# Reading a nanobody interface on a PqqD family protein, residue by residue

The target is a PqqD family protein from a Deltaproteobacteria bacterium, and the binder is a nanobody.

Target sequence: MRDPPERRNPVKQECERFSPDTIVQATPGKTFSAVEDEVVILDLEKGTYFALDEVGRFVWERLQAPKGVEELEAAILETYEVEPDVCRNDLLELLADLDRQGLIEIVE

Starting nanobody sequence: QVQLVETGGGLVQPGGSLRLSCTASGFTFSRSILTWYRQAPGKQRELVAVIMPSADDTNYTDSVRGRFTISRDNTKNMVYLQMNSLKPEDTAVYYCNVNFSDSWGQGTQVTVSS

Here is the predicted structure of the unmutated complex.
Amino acid sequence: MRDPPERRNPVKQECERFSPDTIVQATPGKTFSAVEDEVVILDLEKGTYFALDEVGRFVWERLQAPKGVEELEAAILETYEVEPDVCRNDLLELLADLDRQGLIEIVE
Amino acid sequence: QVQLVETGGGLVQPGGSLRLSCTASGFTFSRSILTWYRQAPGKQRELVAVIMPSADDTNYTDSVRGRFTISRDNTKNMVYLQMNSLKPEDTAVYYCNVNFSDSWGQGTQVTVSS
Repeated sequence: MRDPPERRNPVKQECERFSPDTIVQATPGKTFSAVEDEVVILDLEKGTYFALDEVGRFVWERLQAPKGVEELEAAILETYEVEPDVCRNDLLELLADLDRQGLIEIVE
Repeated sequence: QVQLVETGGGLVQPGGSLRLSCTASGFTFSRSILTWYRQAPGKQRELVAVIMPSADDTNYTDSVRGRFTISRDNTKNMVYLQMNSLKPEDTAVYYCNVNFSDSWGQGTQVTVSS
């Protein structure tokens, strides 16, 4: 079964879990590999995959260790030509998607 | 449409070996993720093994790790599953798949019995 990004719900649930100080990391034990510019993350228990574009891959690779949301945002802004508020919104949306799929976890 | 043809199944005793083959057409093989699934009677189809476009990048479900090996030959558009140390619980119809798609072949029956 393929699990592409679905229409996101713009209500407050998606962004309320992630403040600039929130520390996140990839859920341990997930297998992933690069395919072209993207990364494919495998869920071997469910037999499914989740694909991320170039910026998503950049974030995913850094989440192999615990990272602050503010730290991730800064890294993206240093690497890519993107407006800061677009970057923040896209990053928060990405983290919400990964969280919904069980691919990241909040570290306290 | 993707066309998938699995071969190499058969009847084998516990501890034996079989090599499954799959030919695939209708897509760019060398850039594809290839998988083997299996379906035992009365159960849902389950993932067995994955090989990424890089032939060195493979993964297996715990029940087959160390016994099964997935491989690919991009020049022949083939994906293989070498099955060693077979157990009765490996009895199933085996299917190959491309890019976790909804396209399936007829599969090949593997039966492990005395």

Structures and outcomes alike are computed: nothing here was measured in a lab, and each effect is called from how a structure prediction model scores the interface. Residue numbers simply count along each chain as shown, not by an antibody numbering scheme.

## CDR1 and CDR2: positions 33 and 52

Step 1 makes two edits to the starting nanobody, I33A in CDR1 and M52F in CDR2. The model cannot place the starting design reliably on the target, so neither I33 nor M52 has contacts worth describing. The predicted affinity class for the pair is improved, and both edits are carried forward. In the new model, the binder's F52 lies against the target's S33, V35 and L42, while A33 only grazes V35. A plausible reading is that the aromatic ring suits this largely nonpolar patch, but the two edits came together, so neither can be credited alone.

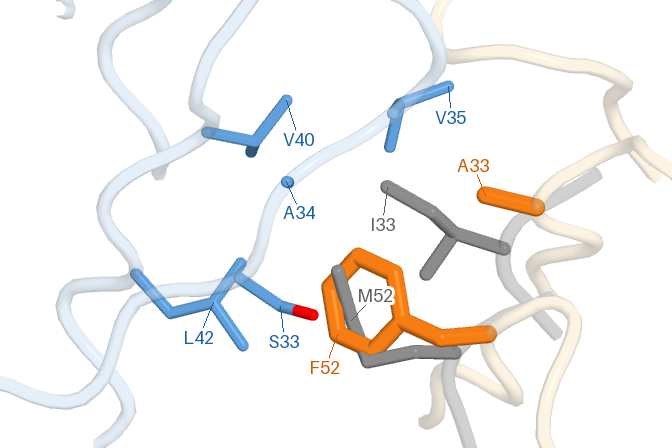
Close-up of M52F and I33A near target residues S33, A34, V35, V40 and L42, with the old side chains in gray, the new ones in orange and the target's residues in blue. Here and below, any dashes link polar atoms that lie close in one sampled model; the text follows the consensus of the predictions, so the two can differ.

## CDR3: positions 99 to 101

Step 2 edits two neighbors in CDR3, F100L and S101Y. In the running best, the binder's F100 packs against the target's V40, L42 and Y49, and S101 makes slight contact with D3. For this double variant, the predicted strength of binding shrinks sharply, and the running best stays as it was. The model finds no dependable placement, so there are no new contacts to read. Leucine is nonpolar but lacks phenylalanine's aromatic ring, which may matter beside Y49; the bulkier Y101 could equally be to blame.

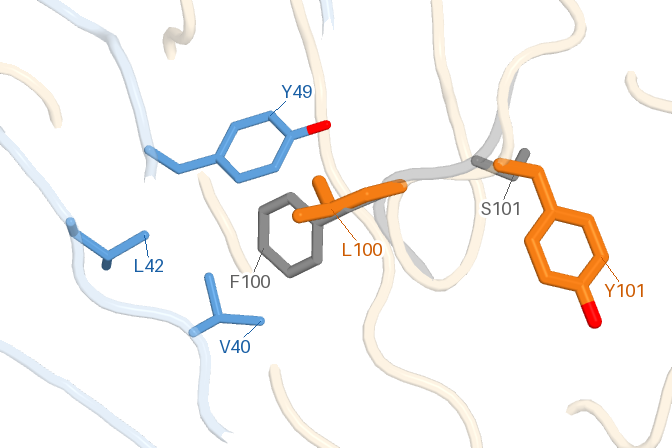
Close-up of F100L and S101Y, laid onto the earlier design's pose, with target residues V40, L42 and Y49.

Step 3 is a single edit, N99M. The binder's N99 is a polar side chain resting against the target's V35. The predicted consequence for complex formation is a gain, and N99M joins the running best. The whole pose shifts: M99 now packs on V40 and Y49, F52 adds V40, P53 reaches V35, and F100 trades L42 for A51. A backbone hydrogen bond between the binder's D62 and the target's L44 disappears. Methionine's flexible, nonpolar side chain probably suits V40 and Y49 better than a polar asparagine would.

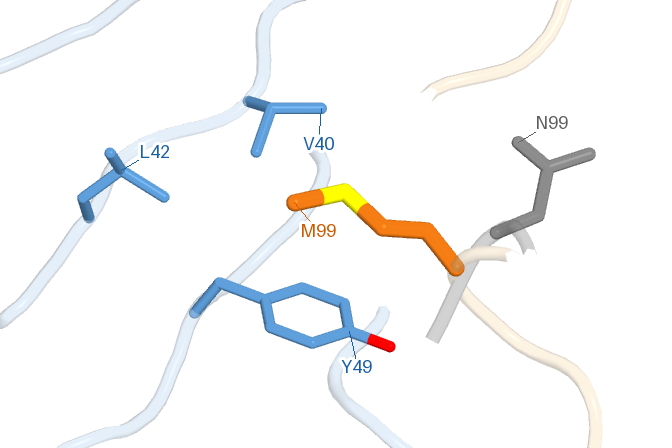
Close-up of N99M, with the old binder laid onto the new pose, and target residues V40, L42 and Y49.

## The nonpolar patch under CDR2 and CDR3

Step 4 pairs F52I with F100S. The binder's F52 covers the target's S33, V35, V40 and L42. F100 packs on R2, V40, Y49 and A51, and its backbone hydrogen-bonds to Y49. The predicted affinity class is badly compromised, so neither edit is kept. The model no longer settles on a way to dock the variant. Both edits remove an aromatic ring, and serine is also small and polar, so lost nonpolar contact is a likely cause, though the pair cannot show which loss counts more.

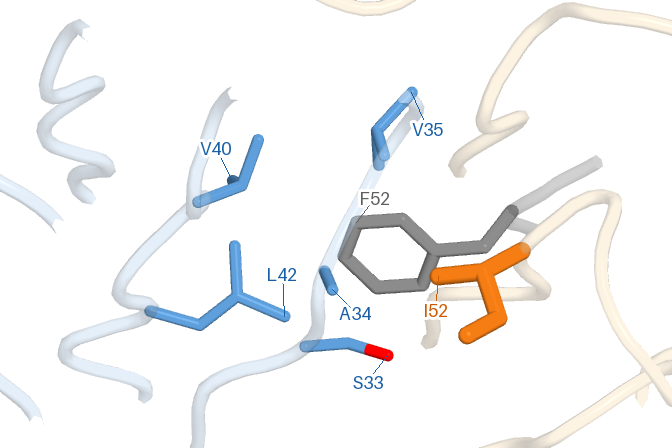
Close-up of F52I with target residues S33, A34, V35, V40 and L42.

Step 5 puts methionine at two CDR2 positions, P53M and N59M. The binder's P53 packs on the target's V35, and N59 packs on L42. The variant's predicted binding strength shrinks by a large margin, and the running best is unchanged. Again the predicted placement becomes unreliable. Methionine is longer and more flexible than proline, and it lacks asparagine's polar group. Either difference could hurt, and the contacts do not say which does.

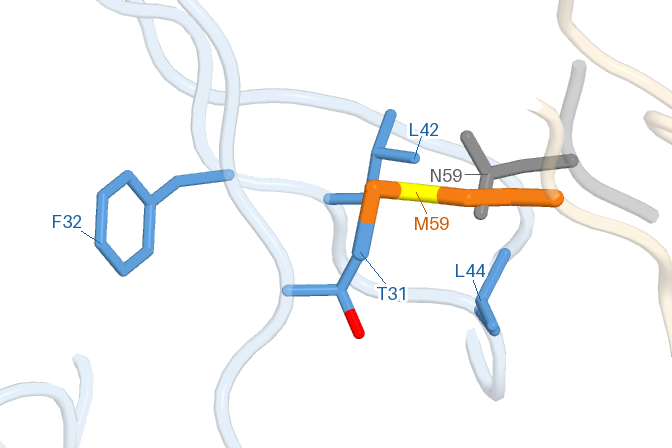
Close-up of N59M with target residues T31, F32, L42 and L44.

Step 6 combines T35H in CDR1 with F100A in CDR3. The binder's T35 has no lasting contact with the target, whereas F100 still packs on R2, V40, Y49 and A51 and keeps its backbone hydrogen bond to Y49. The predicted consequence for complex formation is a heavy loss, and both edits are dropped. No trustworthy pose remains. Alanine is far too small to replace the ring's packing, which may explain the result, although a contribution from H35 cannot be excluded.

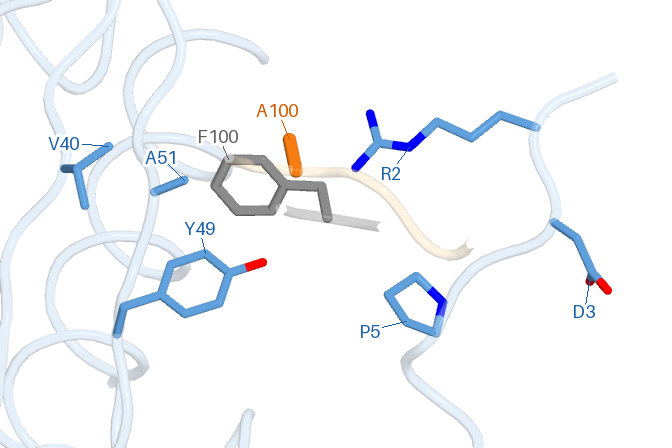
Close-up of F100A with target residues R2, D3, P5, V40, Y49 and A51.

## Charge and size at positions 31 and 57, and the tip of CDR3

Step 7 makes the edits R31Y in CDR1 and D57R in CDR2. The binder's R31 lightly touches the target's V35 and E36, and D57 hydrogen-bonds to S33. The predicted affinity class is severely compromised, and the running best stands. The model loses its confident placement. Tyrosine gives up the positive charge near the acidic E36, while R57 is much larger than the aspartate it replaces and carries the opposite charge. Either change may contribute.

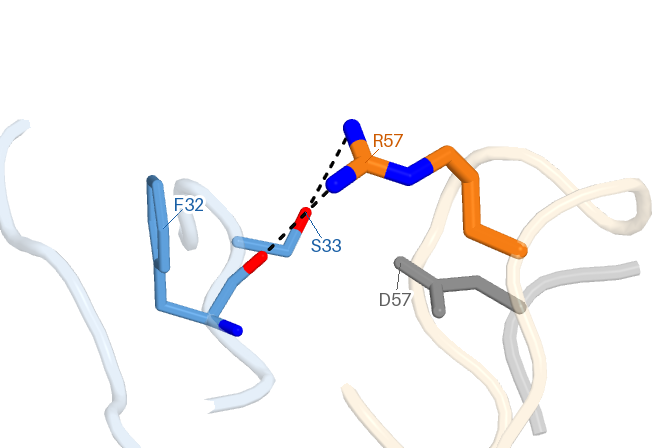
Close-up of D57R with target residues F32 and S33.

Step 8 pairs F100G with D102E, both in CDR3. The binder's F100 has the same packing and backbone hydrogen bond as before, and D102 packs on the target's P5. For this variant, the strength of binding is predicted to shrink, plainly but less drastically than in the previous step, and neither edit is carried forward. G100 keeps the backbone hydrogen bond to Y49 but has no side chain to pack, and E102 has no stable contact. The missing ring is a probable factor, so the backbone bond alone seems not to make up for it.

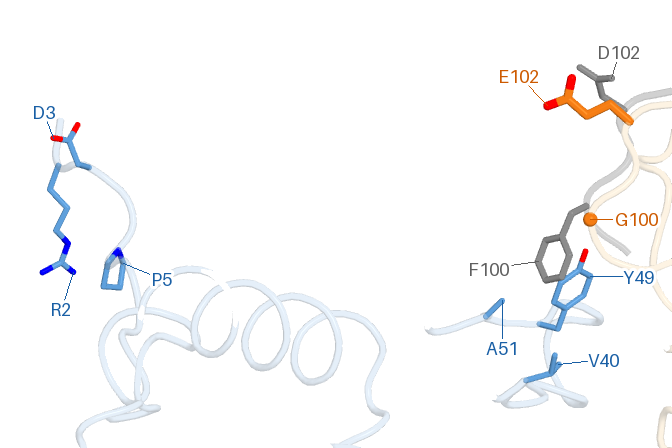
Close-up of F100G and D102E with target residues R2, D3, P5, V40, Y49 and A51.

Step 9 tests F52T by itself. The binder's F52 packs across the target's S33, V35, V40 and L42. The predicted consequence for complex formation is a large loss, and F52 stays. The variant has no reliable pose. Because this is a single edit, the effect belongs to position 52: threonine is smaller and more polar, and probably cannot cover the nonpolar V35, V40 and L42 as phenylalanine does.

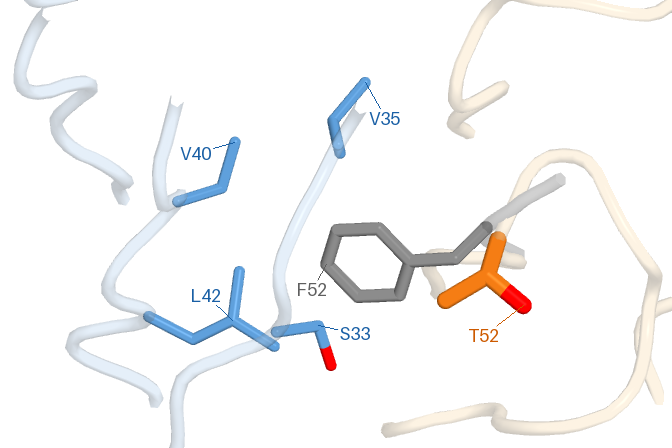
Close-up of F52T, laid onto the earlier design's pose, with target residues S33, V35, V40 and L42.

Step 10 enlarges two adjacent CDR3 side chains, M99F and F100W. The binder's M99 packs on the target's V40 and Y49; F100 packs on R2, V40, Y49 and A51 and holds Y49 through its backbone. The predicted affinity class is strongly compromised, and the running best is retained. The model cannot place the variant with confidence. Both replacements are aromatic and nonpolar, so polarity is an unlikely culprit; added bulk is a better guess, with the two positions still entangled.

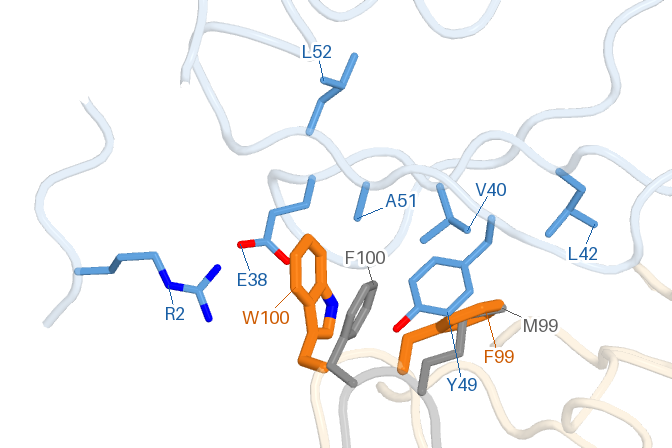
Close-up of F100W and M99F with target residues R2, E38, V40, L42, Y49, A51 and L52.

Step 11 returns to positions 31 and 57 with R31N and D57R. As before, the binder's R31 brushes the target's V35 and E36, and D57 hydrogen-bonds to S33. Predicted binding strength shrinks greatly, and both edits are left out. The predicted complex again lacks a dependable arrangement. Asparagine, like the tyrosine tried earlier, has no positive charge to offer E36, but D57R is present both times and could account for both results.

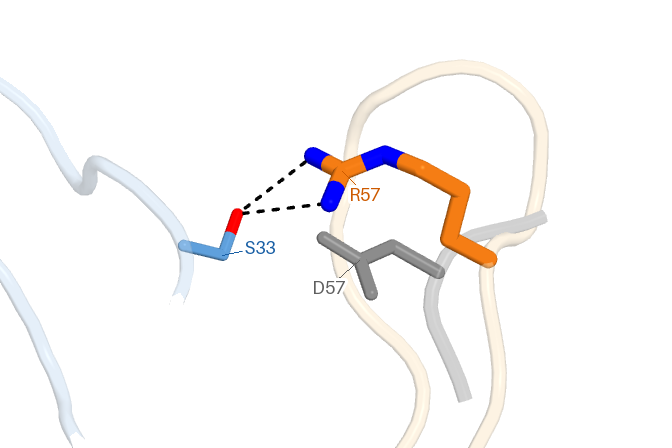
Close-up of D57R with the target residue S33.

Step 12 isolates M99F. The binder's M99 packs on the target's V40 and Y49. The predicted consequence for complex formation is a large loss, and M99 remains. No confident pose survives, and this time the effect can be assigned to position 99. Phenylalanine is nonpolar too, so the likely difference is shape: its ring is bulkier and more rigid than methionine's flexible chain.

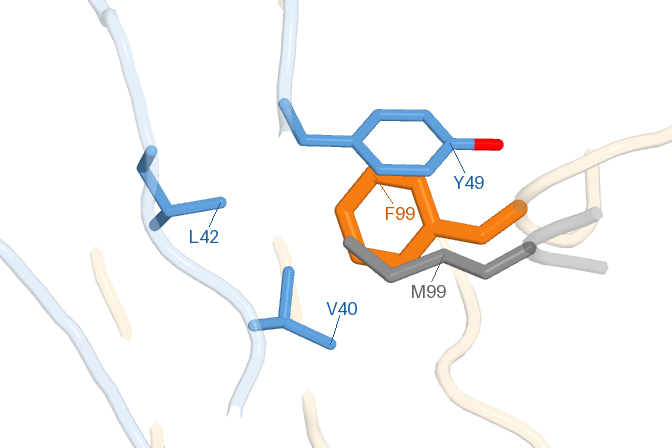
Close-up of M99F with target residues V40, L42 and Y49.

Step 13 combines R31K and D57V. The binder's R31 has only light contact with the target's V35 and E36, and D57 hydrogen-bonds to S33. The predicted affinity class is improved, and both edits enter the running best. K31 now packs on E36, and V57 packs on S33 in place of the hydrogen bond. Elsewhere, the binder's L47 gains L44, while N59 leaves L42 to pack on T31 and hydrogen-bond to it. Lysine keeps a positive charge near the acidic E36, and valine is compact and uncharged. Both features fit the outcome, but their shares are unknown.

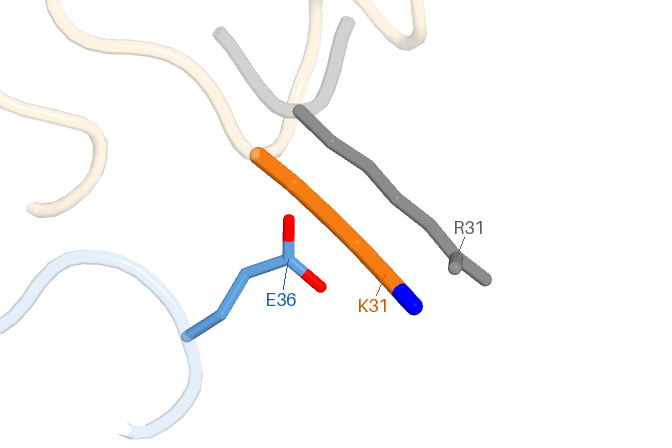
Close-up of R31K with the target residue E36.

## Position 100 and its surroundings

Step 14 makes the edits A33M and F100K. In the running best, the binder's A33 just reaches the target's V35, and F100 packs on R2, D3, P4, Y49 and A51 with its backbone hydrogen bond to Y49. Predicted binding strength persists, with no real difference, so the running best is not replaced. K100 forms a salt bridge with the target's E38 and keeps the backbone bond, while M33 packs on V40 and Y49. F52 gains F32, M99 gains V35, and L47 loses L44. The new charge pairing and nonpolar contacts may offset the lost ring, but the pair hides each edit's own effect.

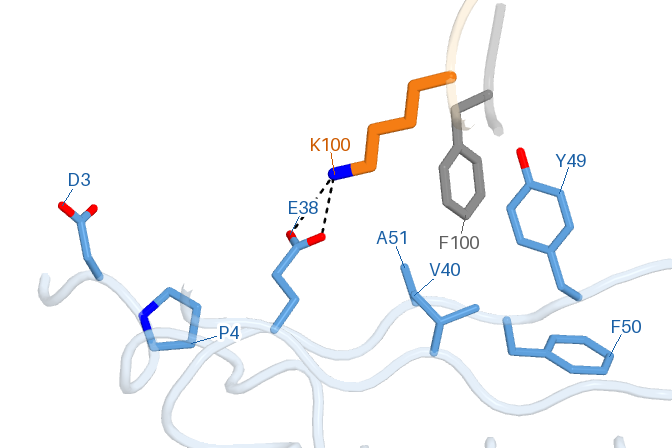
Close-up of F100K with target residues D3, P4, E38, V40, Y49, F50 and A51.

Step 15 makes the edits A33S and F100Y. The old contacts are those just described: slight for the binder's A33, extensive for F100. The predicted consequence for complex formation is a severe loss, and neither edit is kept. The model gives no firm placement. Both edits add a hydroxyl group, which may be unwelcome in mostly nonpolar surroundings, but without reliable contacts this remains a guess.

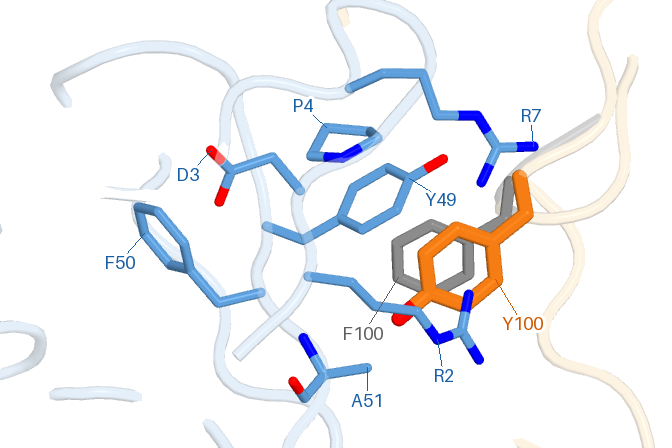
Close-up of F100Y, laid onto the earlier design's pose, with target residues R2, D3, P4, R7, Y49, F50 and A51.

Step 16 pairs N59L with D102Y. The binder's N59 hydrogen-bonds to the target's T31 and packs on T31 and L44; D102 makes marginal contact with P5. The predicted affinity class is deeply compromised, and the running best holds. The docking becomes uncertain. Leucine cannot make a side-chain hydrogen bond, a plausible cost at position 59, though the much larger Y102 may also interfere.

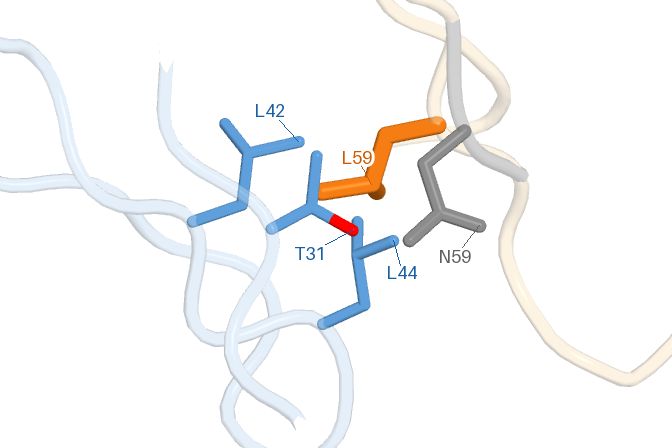
Close-up of N59L, laid onto the earlier design's pose, with target residues T31, L42 and L44.

Step 17 joins S54T in CDR2 to F100H in CDR3. The binder's S54 lightly touches the target's S33, and F100 has its usual broad packing and backbone bond. Predicted binding strength shrinks severely, and both edits are rejected. T54 touches S33 much as serine did. H100 keeps the backbone bond to Y49 and gains packing and a hydrogen bond with E38, but gives up F100's former packing; V57 also loses S33. Histidine's more polar ring may be a poorer match for the nonpolar surroundings, yet the contacts do not fully explain so large a drop.

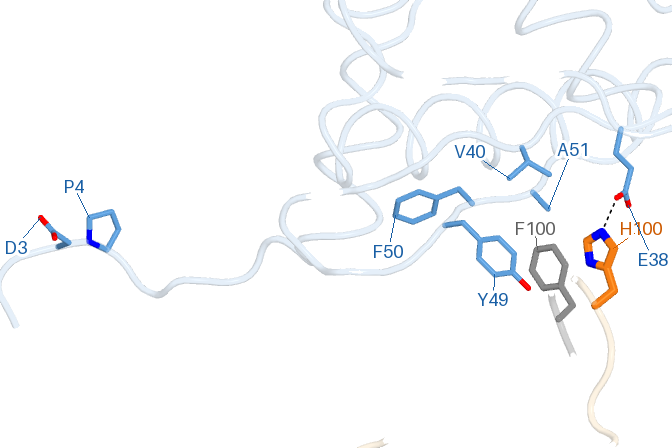
Close-up of F100H with target residues D3, P4, E38, V40, Y49, F50 and A51.

The overall best is therefore the design from step 13, carrying I33A, M52F, N99M, R31K and D57V. It is predicted to be far better than the start, with a moderately confident interface.

Final nanobody sequence: QVQLVETGGGLVQPGGSLRLSCTASGFTFSKSALTWYRQAPGKQRELVAVIFPSADVTNYTDSVRGRFTISRDNTKNMVYLQMNSLKPEDTAVYYCNVMFSDSWGQGTQVTVSS

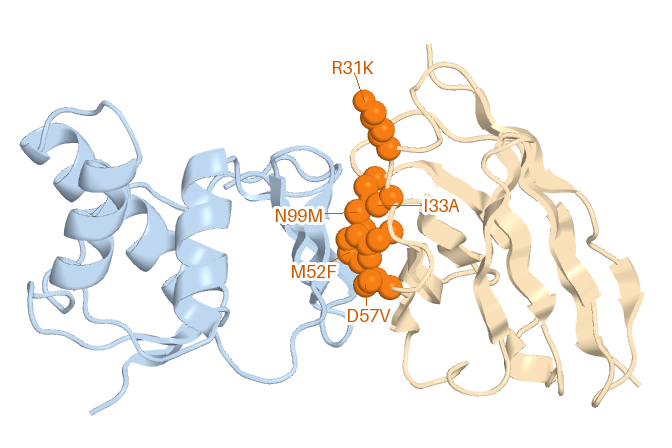
The whole final complex, with the target in pale blue, the binder in pale orange and the side chains that differ from the start as orange spheres.

## What this target wants from a binder

The predictions favor a nonpolar center built from the binder's F52, M99 and F100. Position 52 wants a broad aromatic side chain over the target's S33, V35, V40 and L42; threonine fails there on its own. Position 99 favors flexible, nonpolar methionine over V40 and Y49, and phenylalanine alone is a costly replacement. At position 100, phenylalanine is the safest choice, packing on R2, D3, P4, Y49 and A51. Lysine holds level when A33M accompanies it, but the other replacements all fare worse, each alongside a second edit.

Around that center, a positive charge at position 31 suits the target's E36, and compact valine at 57 suits S33, though these two gained together. Keeping N59 near T31 and L44, and P53 against V35, is also favored, with less certainty because their replacements were never tested alone.

What to avoid, on these predictions, is shrinking the aromatic side chain at 52, adding a rigid ring at 99, or placing arginine at 57, where both attempts also removed the charge at 31. A new polar contact with E38 is no guarantee either: it accompanies an even result with K100 and a large loss with H100.